# Side-chain replacements in a minibinder against TnpB

The target was the IS66 family insertion sequence element accessory protein TnpB from Cytophagales.

Target sequence: MFGLSQRQQFFLFSQAVDMRKGFDGLSGIVQQQMGRDVCSGDVYIFLGKRLDRMKLLVWESSGFVLYYKRLEAGTFKLPKVQDHSISLTYSELSLLLEGLEVEVKYRRKRYSKTFEKV

Starting binder: EYPSWYREEIDYERSEYFEIEVDGERIDVYRLGNIVYVPYGNVLIIMQGNFSREEVEETAKRQLALL

The predicted pose of the binder on its target:
Amino acid sequence: MFGLSQRQQFFLFSQAVDMRKGFDGLSGIVQQQMGRDVCSGDVYIFLGKRLDRMKLLVWESSGFVLYYKRLEAGTFKLPKVQDHSISLTYSELSLLLEGLEVEVKYRRKRYSKTFEKV
Amino acid sequence: EYPSWYREEIDYERSEYFEIEVDGERIDVYRLGNIVYVPYGNVLIIMQGNFSREEVEETAKRQLALL
Repeated sequence: MFGLSQRQQFFLFSQAVDMRKGFDGLSGIVQQQMGRDVCSGDVYIFLGKRLDRMKLLVWESSGFVLYYKRLEAGTFKLPKVQDHSISLTYSELSLLLEGLEVEVKYRRKRYSKTFEKV
Repeated sequence: EYPSWYREEIDYERSEYFEIEVDGERIDVYRLGNIVYVPYGNVLIIMQGNFSREEVEETAKRQLALL
């Protein structure tokens, strides 16, 4: 895979998690609570309970990669949703990574264009 | 010598050290078995798997561009 990162999907888990969770703990959340394939090459995003830390989990061809980011000041803003996870665009992820407010409106992409006929 | 929170993740005493180059910048890399640590600013990249040194460089370059 040649790093076409704008073609990956980005999924934010809607609940804060314990940042002591590593690869196995976060993979369990993806599979059991988000109901998704942890090895799909999509990016799975988690915020810490104090909202000053973020982990991004992605499967690469040779193994898992985990980004661990800590804000020096301020907090990440957890969007308000009812679902277990939120699909983010690349631009929305960029805002979230900077600690900016992300307003995730209802999007038609939830029922996906991967189906020919809905 | 390093920020204290990196010591919660990186075992400096047992890890192998090497450097990689990403866009002309030299970046420290620590490896312990099948786990690779790449500290960069306020981000720690952690890789788990059988990454070659070249794969570490390629992966870090791609993933740093994501951030």

All structures were predicted, and changes in binding were judged by a computed score rather than by experiment.

## 1. F51L and R62L

Together, F51L and R62L were predicted to weaken binding. Binder loop residue F51 had rested against target S62 and G63, while helix residue R62 had formed a salt bridge with target E60. Neither leucine held a steady contact, and hydrogen bonds to target R70 and S62 also disappeared. The starting design remained the current lead.

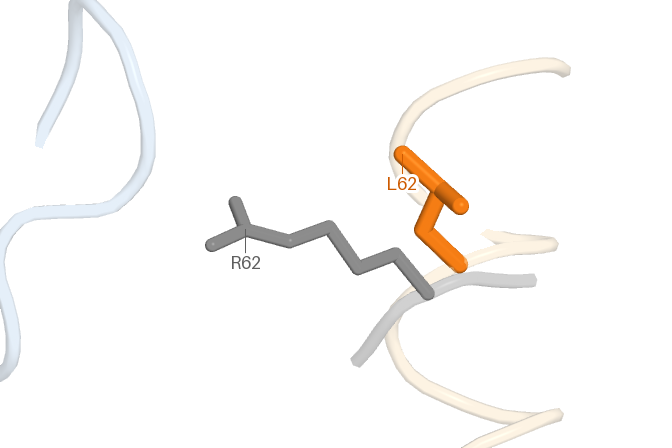
R62L, with the old binder laid onto the new pose, the old side chain gray and the new orange; target residues, blue elsewhere, are too distant to appear. Each close-up shows one of several predicted models, with close polar atoms joined by dashes; the description keeps to bonds found in a majority of the models.

## 2. N42A and F51M

The loop replacements N42A and F51M were inferior by the score. Alanine lost both hydrogen bonds that N42 had made with target R70. Methionine, like leucine before it, let go of target S62 and G63, suggesting that a flat aromatic ring suited that patch better.

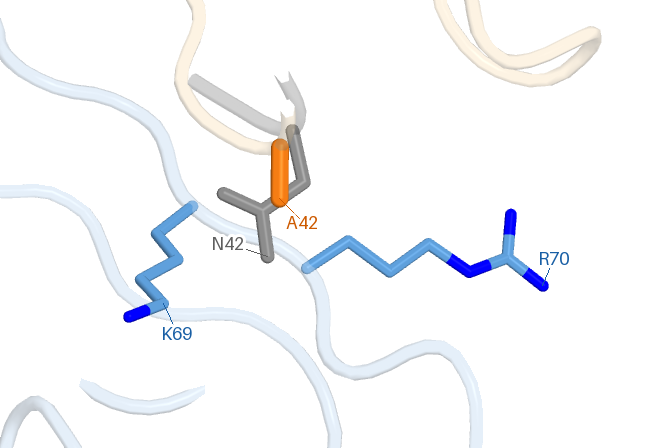
N42A beside target K69 and R70.

## 3. E1R and Q48F

E1R with Q48F left predicted binding essentially unchanged, and neither was kept. Binder position 1 made no lasting target contact with either charge. In strand 4, phenylalanine reproduced glutamine's packing against target F23 and its backbone hydrogen bond with target F64, so the ring appeared to add little.

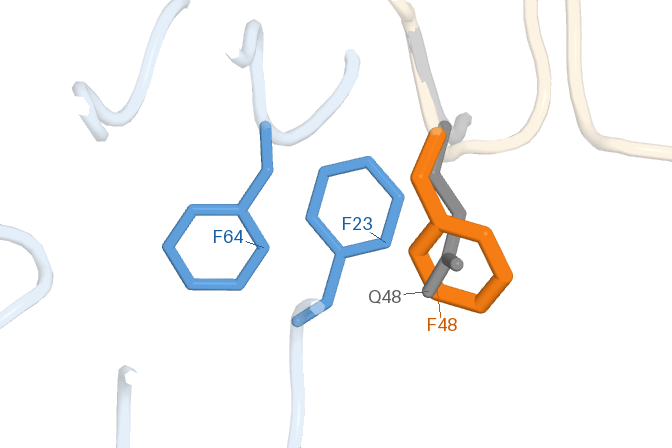
Q48F beside target F23 and F64.

## 4. I45V and Q48G

The variant carrying I45V and Q48G in strand 4 was predicted to strengthen binding and became the current lead. Valine still touched target Y67; glycine gave up target F23 but retained the backbone bond with F64. Binder V43 and L66 newly reached target F2 and M1, respectively, perhaps outweighing the lost backbone bond between binder N42 and target R70.

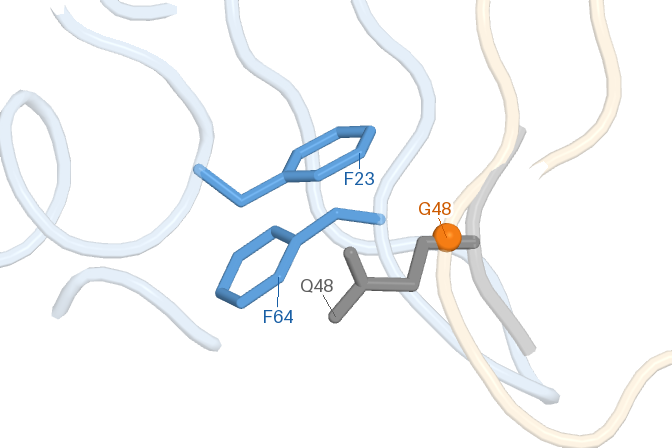
Q48G with target F23 and F64.

## 5. M47K and E55R

M47K plus E55R was far inferior by the score. Strand residue M47 had only grazed target F23, F64 and V65, and helix residue E55 had hydrogen-bonded to target S62. The variant could not be placed reliably. A charge beside that hydrophobic patch may have been costly, but so may the charge reversal.

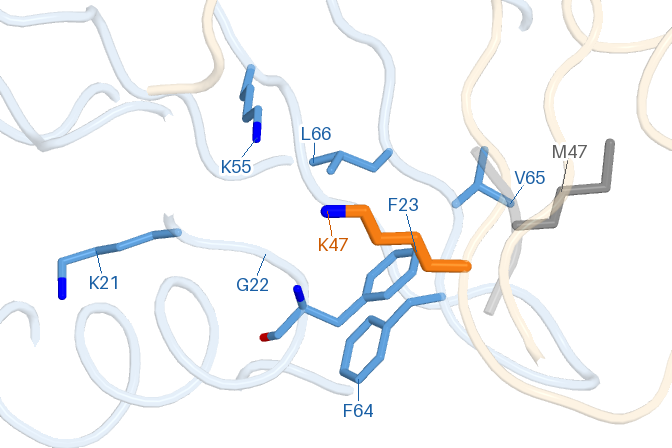
M47K laid onto the earlier design's pose, near target residues including F23, F64 and V65.

## 6. I46E and Q63K

I46E and Q63K were superior by the score, and both were carried forward. In the strand, glutamate preserved isoleucine's contacts with target F23 and L66, probably packing through its methylene groups. In the helix, lysine traded glutamine's hydrogen bonds to target E60 and Y67 for a salt bridge with E60, stayed against Y67 and gained a backbone bond with target G3. The charge pairing plausibly helped, though it was not tested alone.

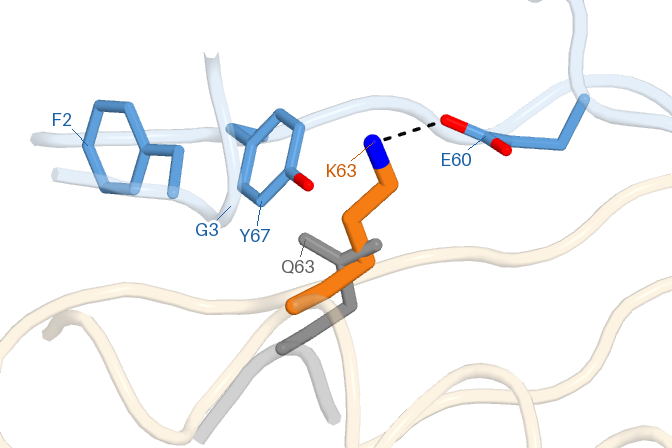
Q63K among target F2, G3, E60 and Y67.

## 7. W5L and V45I

Combining W5L with V45I was predicted to weaken binding greatly. Binder loop residue W5 had spanned target Y68 and R70, whereas the smaller leucine reached only Y68. Position 45 kept its contact with target Y67. New hydrogen bonds formed to target R70, but binder I35 and E46 lost their packing against target F23, and binder K63 lost its bond with target G3.

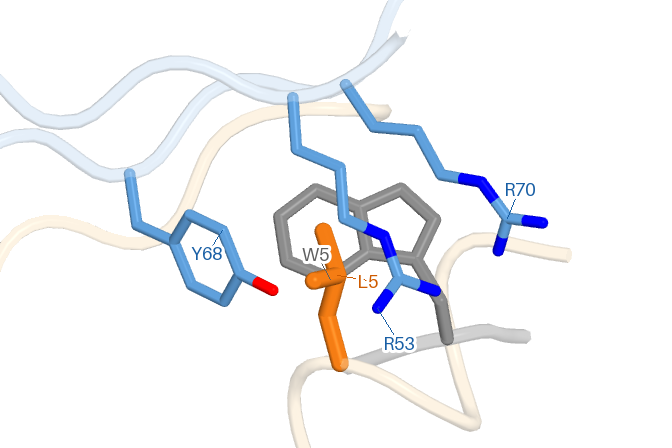
W5L near target R53, Y68 and R70.

## 8. Y6F, I35T, V45I and L67Q

With Y6F, I35T, V45I and L67Q, predicted binding strengthened, making this variant the current lead. Binder loop position 6 had no steady contact before or after, and position 45 stayed against target Y67. T35 in strand 3 merely brushed target F23, and terminal Q67 released target F2. These local changes did not explain the gain. It may have come from the early loop, where binder W5 gained contact with target K69 and binder E9 formed a salt bridge with target R70.

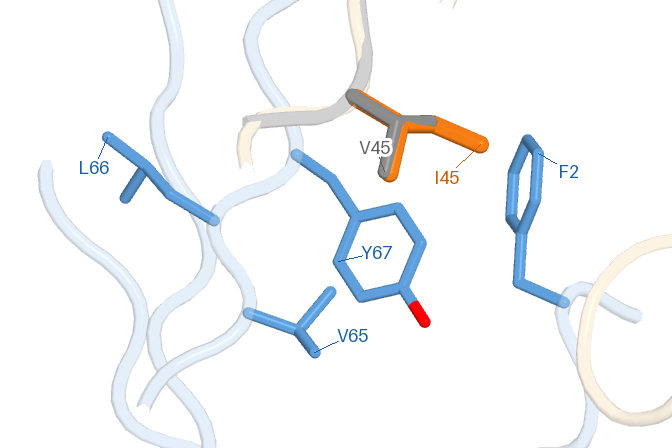
V45I with target F2, V65, L66 and Y67.

## 9. L44V and N50K

A large predicted loss of binding followed L44V and N50K. Strand residue L44 had paired its backbone with target Y68, while loop residue N50 had hardly reached target S62. No dependable pose emerged, so contacts could not show which replacement mattered.

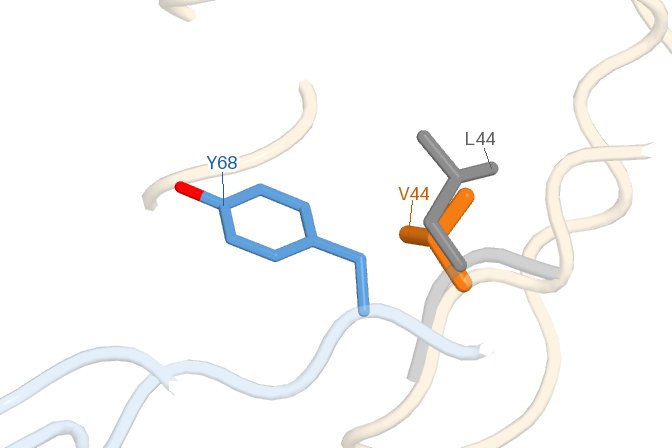
L44V next to target Y68.

## 10. W5L and G48D

Pairing W5L with G48D was markedly inferior by the score. Tryptophan's packing across target Y68, K69 and R70 shrank to a backbone hydrogen bond with R70. Aspartate kept the strand's bond with target F64 but lay against target F23, where shielding a carboxylate from water could have carried a penalty.

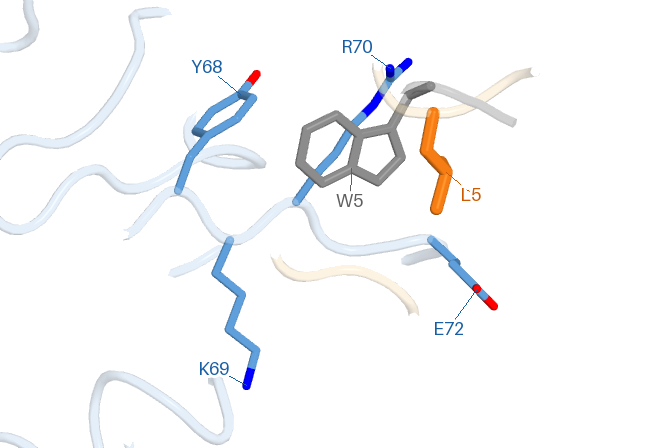
W5L alongside target Y68, K69, R70 and E72.

## 11. L44F and E46G

L44F and E46G were predicted to weaken binding sharply. The original residues had tied strand 4 to target Y68 and L66 through backbone bonds, and the variant had no trustworthy placement. Glycine may have loosened the strand and removed packing against target L66, or phenylalanine may have fitted poorly.

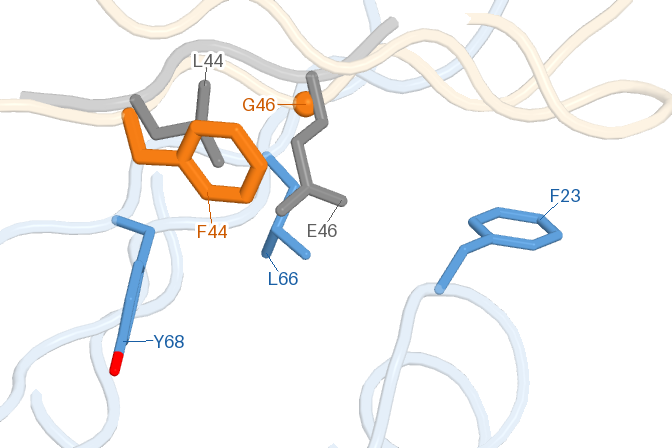
E46G and L44F with target F23, L66 and Y68.

## 12. E9K, L44F, G48A and F51L

The combination of E9K, L44F, G48A and F51L was far inferior by the score. Binder E9 had paired with target R70, which lysine would be expected to repel. The other replacements altered two backbone-paired strand positions and removed the ring against target S62 and G63. With the pose uncertain, the cause stayed unresolved.

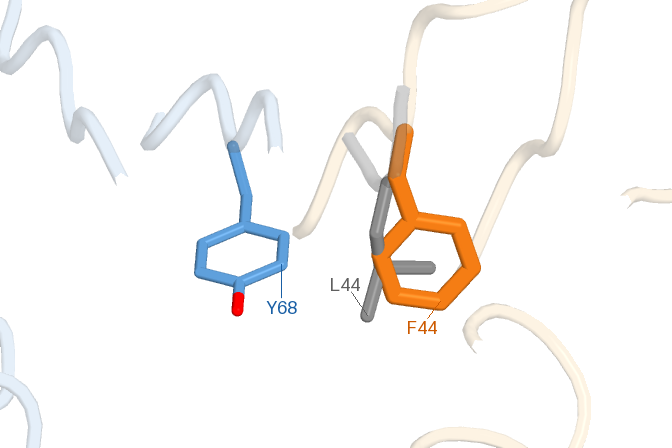
L44F beside target Y68.

## 13. Y40R and E46R

Predicted binding fell steeply with Y40R and E46R. Position 40 in binder strand 3 only skimmed target F2 either way. R46 kept its contacts with target L66 and added F23, but the salt bridge from binder E9 to target R70 vanished. Extra positive charge may have suited this partly basic surface poorly.

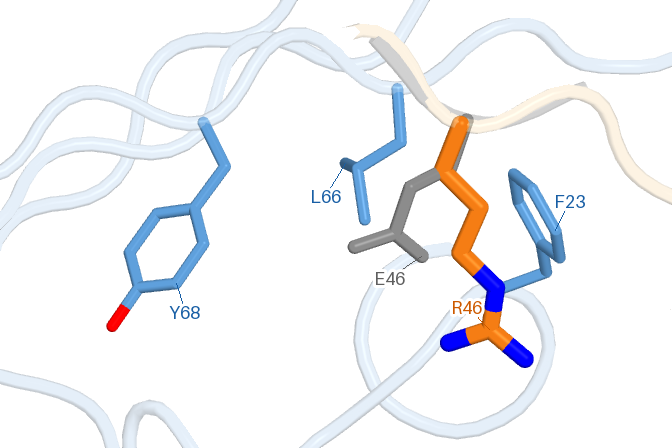
E46R with target F23, L66 and Y68.

## 14. E9D and E46A

E9D with E46A was predicted to weaken binding substantially. The shorter aspartate still touched target Y68 but lost the salt bridge with R70. Alanine retained the backbone bond with target L66 without packing against it. Side-chain reach may have mattered at either position.

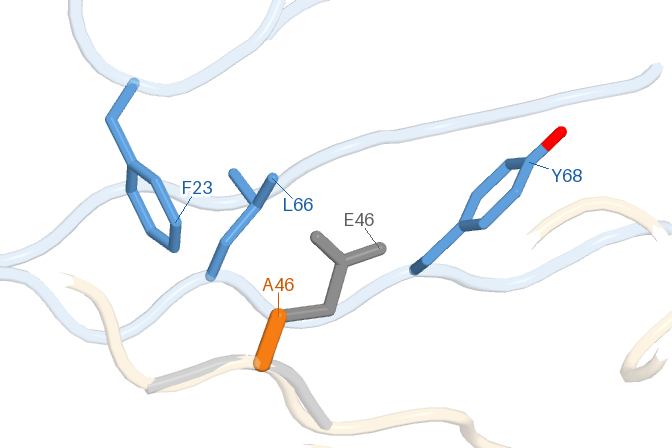
E46A near target F23, L66 and Y68.

## 15. W5L and V29A

W5L together with V29A was superior by the score and became the current lead. Position 29 in binder strand 2 had no steady target contact in either form. L5 again made only a backbone bond to target R70, but now binder F6 settled against target Y68 and R70, apparently taking over tryptophan's role. Binder N42 regained its backbone bond with R70, although binder E8 and E9 lost their salt bridges to it.

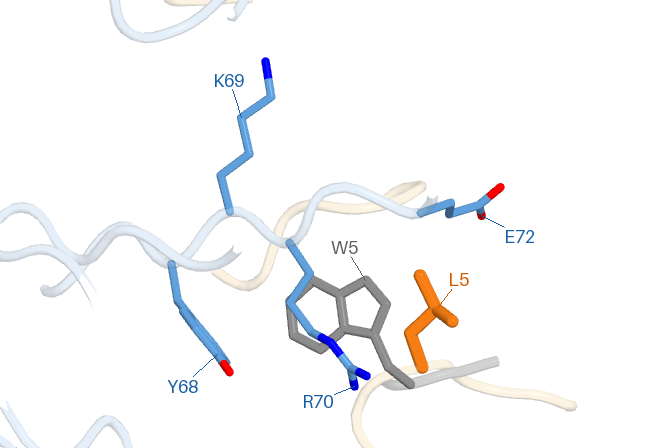
W5L with target Y68, K69, R70 and E72.

## 16. N42Q and L44V

N42Q and L44V were predicted to weaken binding severely. Binder N42 had touched target K69 and hydrogen-bonded twice with R70; the longer glutamine met target E72 instead. Valine preserved the backbone bond with target Y68 but lost leucine's packing against that residue.

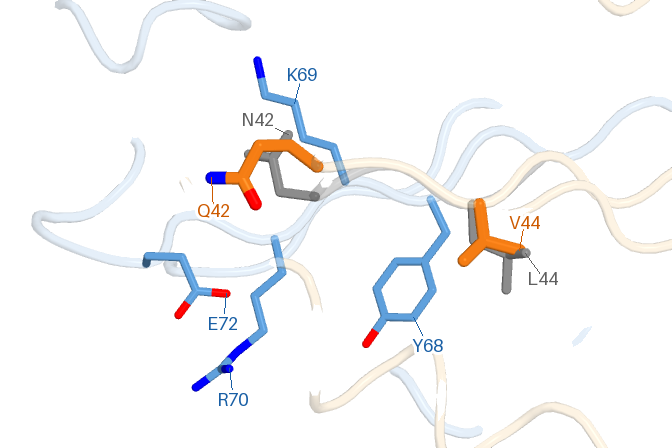
N42Q and L44V beside target Y68, K69, R70 and E72.

## The resulting design and what the predictions favored

Variant 15 was the best overall, far superior to the start by the score. It carried W5L, Y6F, V29A, I35T, I46E, Q48G, Q63K and L67Q.

Final sequence: EYPSLFREEIDYERSEYFEIEVDGERIDAYRLGNTVYVPYGNVLIEMGGNFSREEVEETAKRKLALQ

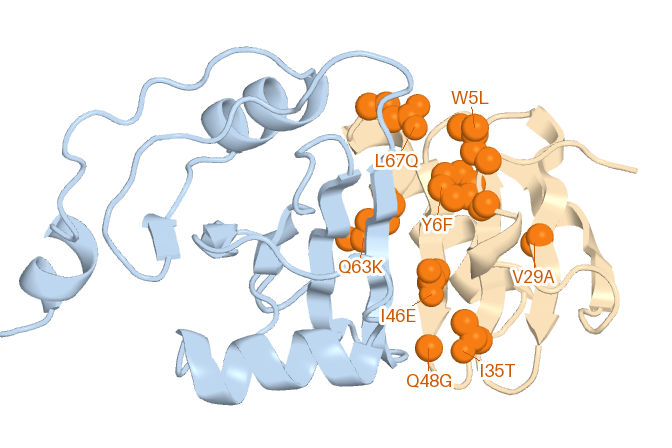
The final complex, with the target pale blue, the binder pale orange and side chains that differ from the start as orange spheres.

The predictions favored a binder strand whose positions 44, 46 and 48 paired through the backbone with target Y68, L66 and F64. Because replacements always came in groups, the side-chain preferences were inferences. Leucine suited position 44, where every variant with valine or phenylalanine fared much worse. Position 46 accepted glutamate or isoleucine against target L66, while glycine, alanine and arginine accompanied large losses. Position 48 did well with glycine and tolerated glutamine or phenylalanine, but variants with aspartate or alanine fared poorly.

Around that strand, the predictions favored asparagine at 42 for bonding to target R70, phenylalanine at 51 against target S62 and G63, glutamate at 55 near target S62, and positive side chains at 62 and 63 facing target E60. They also favored an aromatic residue in the early loop against target Y68 and R70: removing binder W5 was best avoided unless F6 took its place.